User: The target is the ribonuclease VapC, from unclassified Betaproteobacteria: MKPTNDRVFIDTNVLVYLYSGDESAKKAAAISALGNGTACVTTQVLGELAHVLTKKFLLPTINVQAVVREVCDACEVHPVTPELIVAALRLREQYRYGFYDSLIIAGARMTGSAILYSEDMQHGQVIDGALTIQSPFAPAARQRQREYRVKARSAVKKPALRQSRR

The starting binder is a nanobody: QVQLVESGGGLVQAGGSLRLSCAASGYPIDSYIMGWFRQAPGKEREGVAAMLPLGSGRLYADSVKGRFTISRDKGKNTVYLQMDSLKPEDTATYYCAAFFISSRRNGNVQWGQGTQVTVSS

Computed backbone of the complex, before any changes:
Amino acid sequence: MKPTNDRVFIDTNVLVYLYSGDESAKKAAAISALGNGTACVTTQVLGELAHVLTKKFLLPTINVQAVVREVCDACEVHPVTPELIVAALRLREQYRYGFYDSLIIAGARMTGSAILYSEDMQHGQVIDGALTIQSPFAPAARQRQREYRVKARSAVKKPALRQSRR
Amino acid sequence: QVQLVESGGGLVQAGGSLRLSCAASGYPIDSYIMGWFRQAPGKEREGVAAMLPLGSGRLYADSVKGRFTISRDKGKNTVYLQMDSLKPEDTATYYCAAFFISSRRNGNVQWGQGTQVTVSS
């Protein structure tokens, strides 16, 4: 019997909850997701995190730089490459995700991750027979959070993120 | 609601040292991104140092790196800024801040009142 250290890929929308002041259950679930294996991200995830924290949450630059450093210390960081972009185009066609979501999925596949943790993708979907997309918030907390976010964000849903993957 | 009180400022000659304290009440300091900021007269507030809740990550502005050290004492619920090799350019009001992400109910930042640091030649 050999030990197994599965890789887990962490999407931006999960990382944000590590720094929440008012979503303690989701913060705990995000921390647990990072501990469920070797945590991996791509430079796309880092860029999206920095953008969301500066633009949406208006955190000062020094704080956002510190967050990026902390994620780099806690996760394997993989660059977005041209090969990853080509893979994302196949996944977009095959699975019908938007391009930037497909680029996240391509990153998770190329790192050999068993799980992609994401709040905004279809929970339980299997990609290429090897990667399972999961929400770390899928139990009752996910249902309540979805209702809350839909009400609070319905007016801005379509233009919600300037670097939205949709 | 977290409240932050800075102390430890004063007048010091160039090359000297000061230790600023930021006592927090209301919530544990290891639940926030903690930072020190400063504002000199006529200038915008600038970030000096930051400390994150999850790890040992610390970040410093280039102008203070190697001279300033941010730290915390969870038992006293206090964040510190040790300032060594002070220069006249470090003269400013220093603010402690706690940052977090919220559903916009409670805001994203809490500031202290500030403490004055003056470095003479």

How does it sit?

Reply: Its CDR2 lies against target Y19 and the helix carrying N63, A66 and E70. In CDR3, I101 nestles among target V16, Y19, L53 and F57, while F99 and framework F37 flank target P60. Numbering is sequential along each chain. All structures and outcomes here are computed, and none has been checked by experiment.

User: What do I101->L and G107->T do together in CDR3?

Reply: Predicted affinity increases, and this mutant becomes the running best. L101 keeps target Y19 and F57, trades V16 and L53 for target L59, and retains the backbone hydrogen bond to G21 but not Y19. Leucine may fit this hydrophobic patch better, though T107, which makes no steady contact, could also contribute.

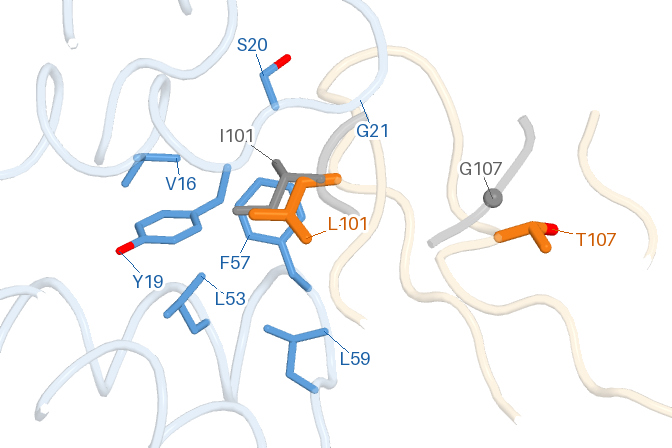
I101->L and G107->T, with target Y19, F57 and L59; old side chains are gray, new ones orange and target residues blue. Only one of the repeated predictions is pictured each time, with dashes for its possible hydrogen bonds; only those that persist from model to model count as bonds in the text.

User: What about L52->M in CDR2, with F100->Y and L101->Y?

Reply: Predicted affinity decreases sharply. Binder L52 originally touches target A66 and E70, and F100 touches G21 and D22, but the mutant has no reliable placement. Tyrosine may crowd the patch around binder 101, although no single mutation can be blamed.

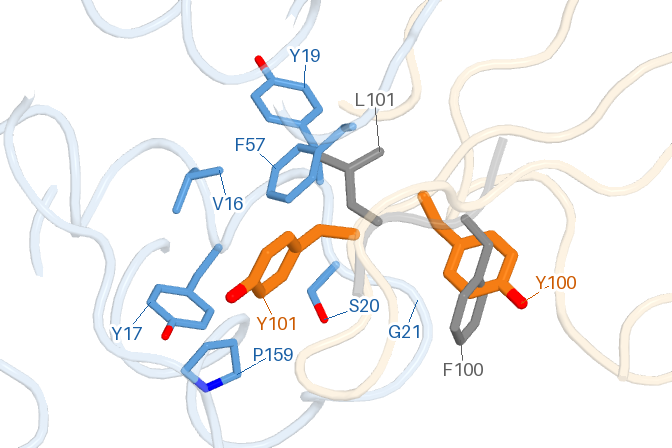
L101->Y and F100->Y, with target Y19, G21 and F57.

User: And S102->D in CDR3?

Reply: There is a large decrease in predicted affinity, and the binding geometry becomes uncertain. Binder S102 hydrogen-bonds to target D22, so aspartate probably replaces that bond with repulsion between negative charges.

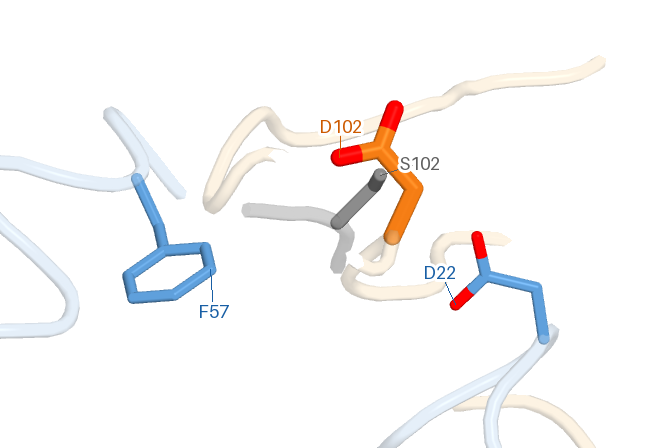
S102->D, with target D22 and F57.

User: How does A50->G in CDR2 fare?

Reply: It decreases predicted affinity. Binder A50 rests against target I62 and N63. The mutant cannot be placed confidently, but losing the methyl group plausibly leaves a gap and loosens the backbone.

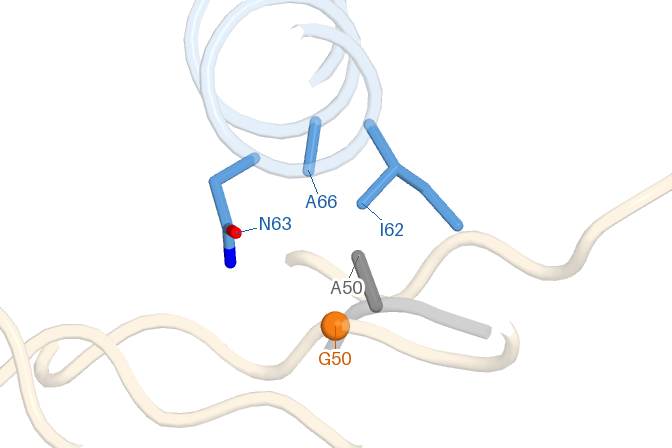
A50->G, with target I62, N63 and A66.

User: What happens with L101->V?

Reply: Predicted affinity decreases. Valine keeps target Y19 and F57, picks up V16 and a backbone bond to Y19, but loses target L59. The shorter side chain probably fills the patch less well.

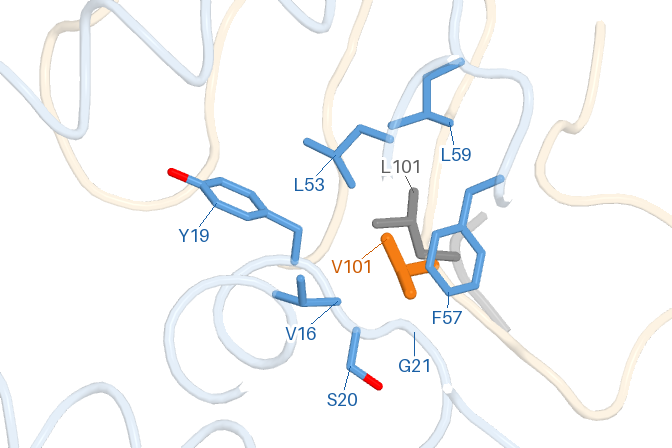
L101->V, with target V16, Y19, F57 and L59.

User: And F99->V, also in CDR3?

Reply: Here predicted affinity decreases steeply, with no dependable pose. The binder's F99 ring covers target L59, P60 and N63, a surface that valine is probably too small to span.

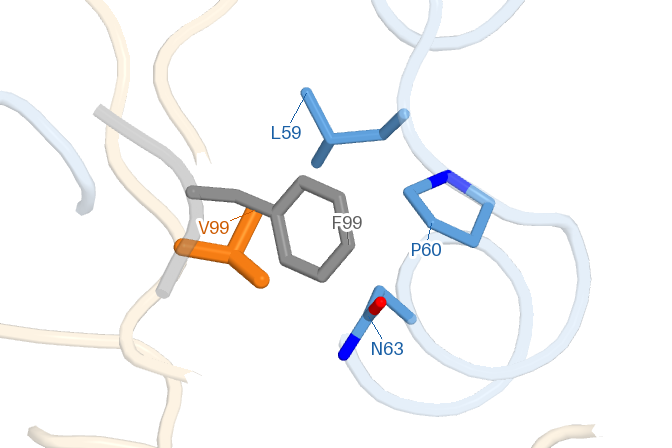
F99->V, with target L59, P60 and N63.

User: What does L54->H do in CDR2?

Reply: It brings a large decrease in predicted affinity. Binder L54 lies against target L18, Y19 and E70, with its backbone bonded to E70. The mutant's position is unresolved, but a rigid, polar ring may suit this partly hydrophobic spot poorly.

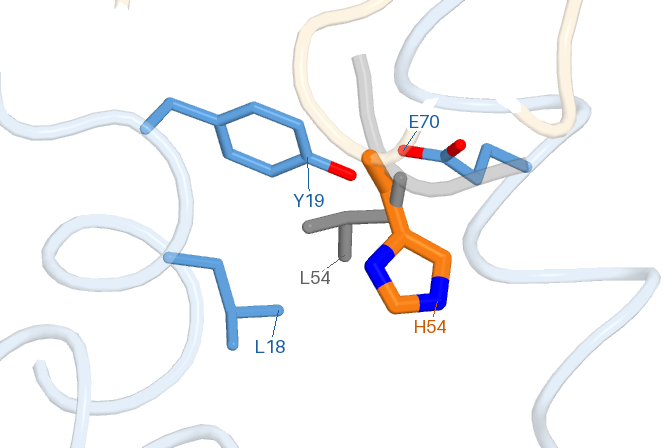
L54->H, overlaid on the earlier pose, with target L18, Y19 and E70.

User: How about F100->K?

Reply: Predicted affinity decreases greatly. Binder F100 contacts target G21 and D22. Lysine could in principle pair with D22, yet no convincing complex emerges, suggesting that the ring's packing or its support of CDR3 matters more.

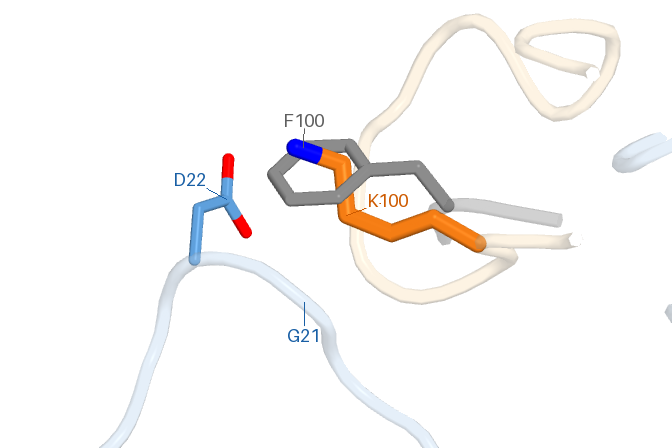
F100->K, overlaid on the earlier pose, with target G21 and D22.

User: What comes of S56->G in CDR2?

Reply: An increase in predicted affinity makes this the running best. Serine has no steady contact, and glycine only grazes target E70. However, the backbone bond to E70 moves from binder G55 to G57, and T107 gains a bond to target F57's backbone, while binder I33 and F99 lose some packing. Glycine may let the loop settle more comfortably.

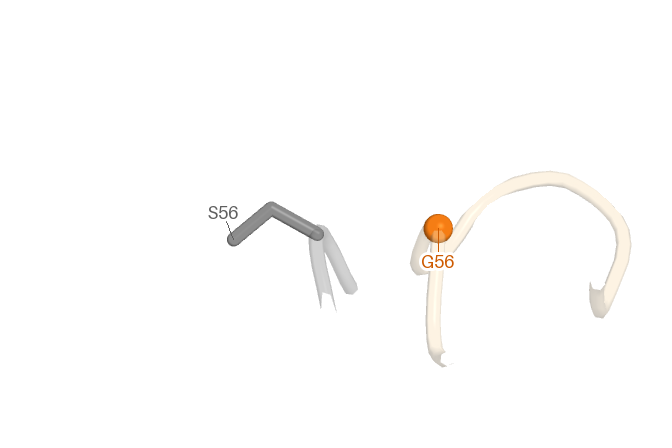
S56->G, with no target residue close enough to draw.

User: And N106->S in CDR3?

Reply: Predicted affinity decreases sharply. Neither side chain holds a steady target contact, so local packing does not explain it. Elsewhere, binder M34 and G57 lose backbone bonds to target N63 and E70, which hints at an indirect effect.

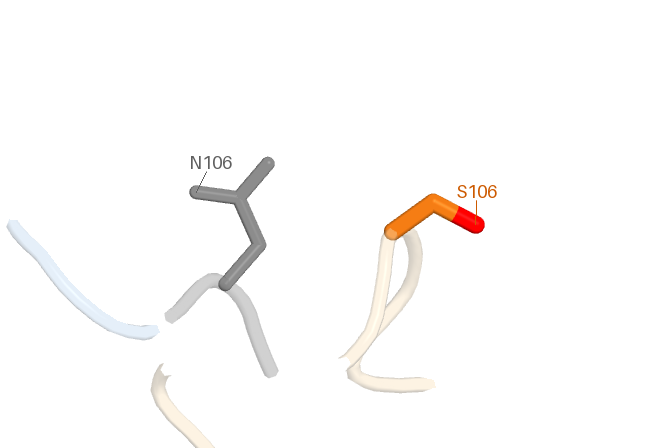
N106->S, with the earlier binder overlaid on the new pose and no target residue near enough to draw.

User: What about I33->L in CDR1 together with L54->N?

Reply: The pair decreases predicted affinity greatly and leaves the pose uncertain. In the running best, binder I33 touches target N63 and L54 touches K27. Altered branching at 33 or lost hydrophobic surface at 54 could be responsible.

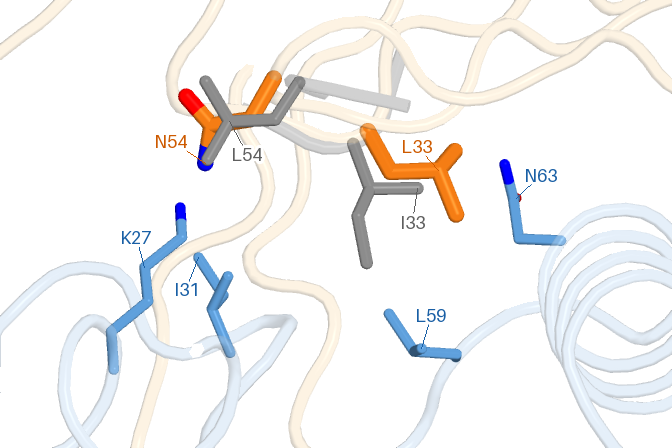
L54->N and I33->L, overlaid on the earlier pose, with target K27 and N63.

User: How does R105->F in CDR3 turn out?

Reply: The decrease in predicted affinity is large. Arginine merely brushes target L161, whereas phenylalanine lies against target K56 and F57. Meanwhile binder T107 loses its packing against F57, and L54 leaves K27. The ring may displace useful contacts in making its own.

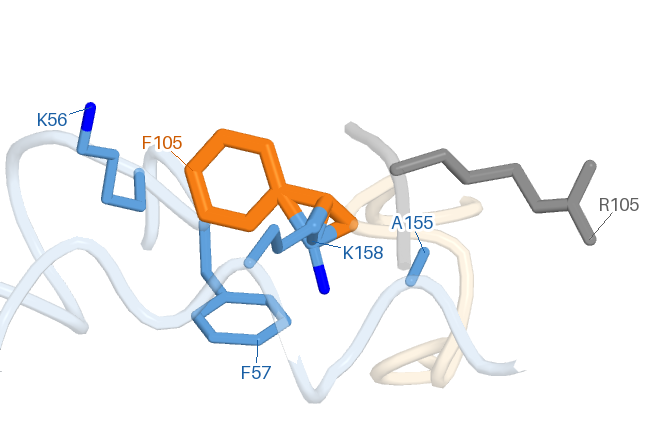
R105->F, with target K56 and F57.

User: And its neighbour, R104->P?

Reply: Predicted affinity decreases steeply, and the mutant has no trustworthy placement. Binder R104 has no steady contact to lose at this stage, so proline perhaps distorts the CDR3 backbone.

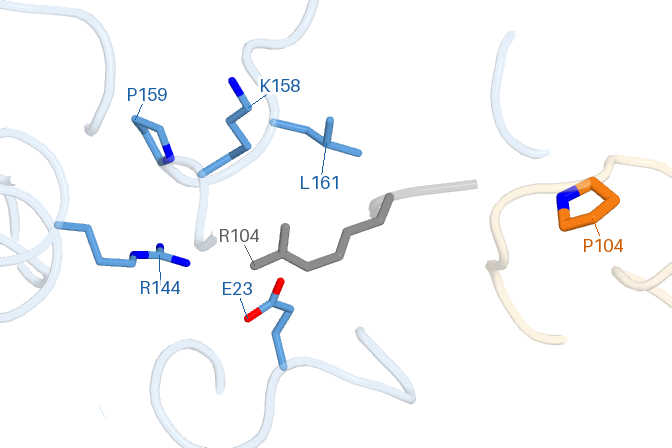
R104->P, overlaid on the earlier pose, with target E23, R144 and L161.

User: What do L52->A, G55->L and N106->S do together?

Reply: Predicted affinity increases, and all three enter the running best. A52 keeps target A66, V67 and E70 but gives up Y19, which binder I33 now touches. Where glycine only skimmed target E70, L55 lies along E70, D73 and A74, and the backbones of L54 and L55 both bond to E70. S106 just reaches target F57.

Shrinking one side chain while enlarging another may seat CDR2 better, though neither mutation is isolated. Since N106->S alone is unfavorable, it is either outweighed or behaves differently here.

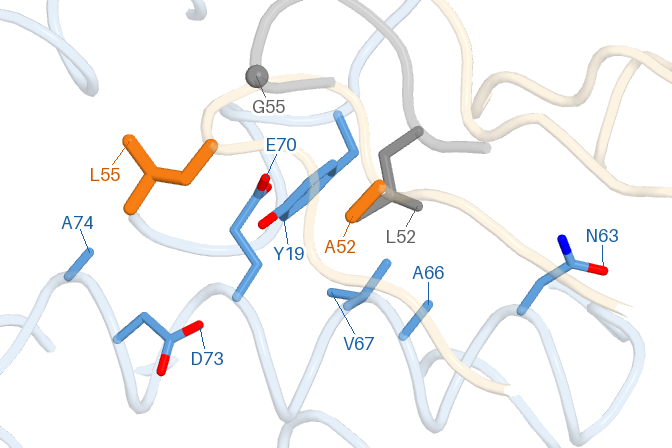
L52->A and G55->L, with target A66, V67, E70, D73 and A74.

User: What about A52->R with S102->K?

Reply: Together they decrease predicted affinity. R52 forms a salt bridge with target D73, but loses V67 and approaches the like-charged R69, while binder L55 loses target D73 and A74. K102 gives up serine's hydrogen bond and only grazes target D22. These costs, from either mutation or both, appear to outweigh the salt bridge.

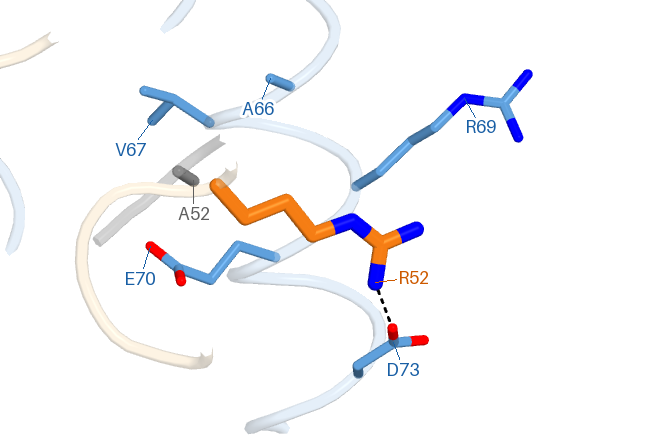
A52->R, with target V67, R69, E70 and D73.

User: And G57->T in CDR2?

Reply: Predicted affinity increases, so this mutation is kept. Glycine makes only glancing contact with target A66 and E70, whereas threonine rests against R69 and E70 and hydrogen-bonds to D73. A small, neutral hydroxyl-bearing side chain seems to suit this patch of mixed charge, even though binder S103 loses its bond to target D22.

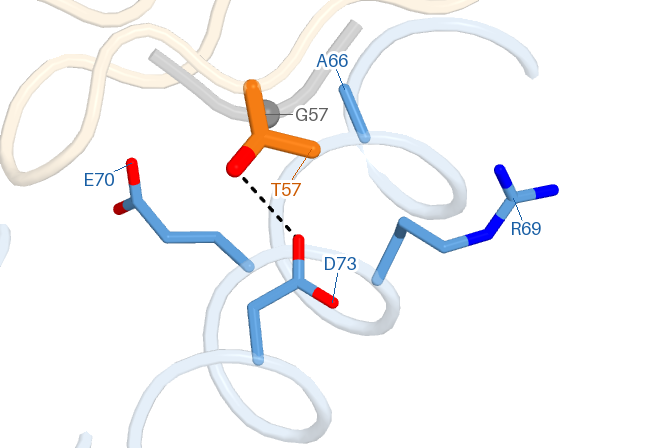
G57->T, with target A66, R69, E70 and D73.

User: Which design is best overall?

Reply: That last mutant, with a confidently modelled interface and a large increase in predicted affinity over the start. It carries L52->A, G55->L, S56->G, G57->T, I101->L, N106->S and G107->T.

Its sequence is: QVQLVESGGGLVQAGGSLRLSCAASGYPIDSYIMGWFRQAPGKEREGVAAMAPLLGTRLYADSVKGRFTISRDKGKNTVYLQMDSLKPEDTATYYCAAFFLSSRRSTNVQWGQGTQVTVSS

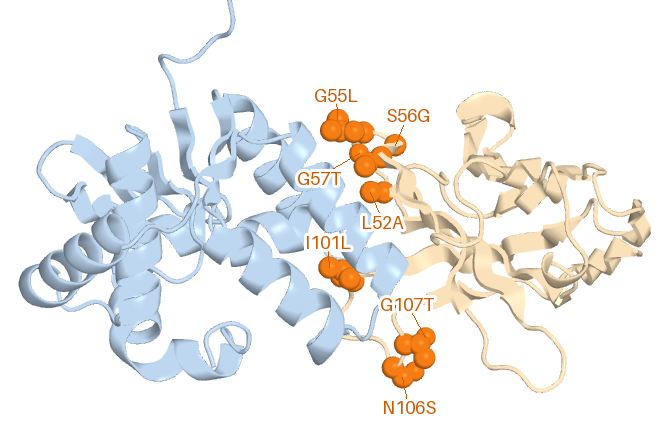
The final complex, with the target pale blue, the binder pale orange and side chains that differ from the start as orange spheres.

User: So what does this target want from a binder?

Reply: In CDR3, the predictions favor leucine at 101, against target Y19, L53, F57 and L59, with phenylalanines at 99 over target P60 and at 100 beside G21. Serine at 102 supplies a hydrogen bond to target D22, which binder R104 also engages in the final model.

In CDR2, they favor alanine at 50, leucine at 54 beside target L18 and Y19, and the combination of A52 with L55. Glycine at 56 completes a run of backbone bonds to target E70, and threonine at 57 reaches D73. Binder I33 and F37 add packing against the same helix.

The predictions argue against a negative charge facing target D22, smaller side chains at binder 50, 99 or 101, polar replacements at 54, lysine at 100, proline at 104 and phenylalanine at 105. New contacts, even salt bridges, seem unhelpful when they come at the expense of established packing.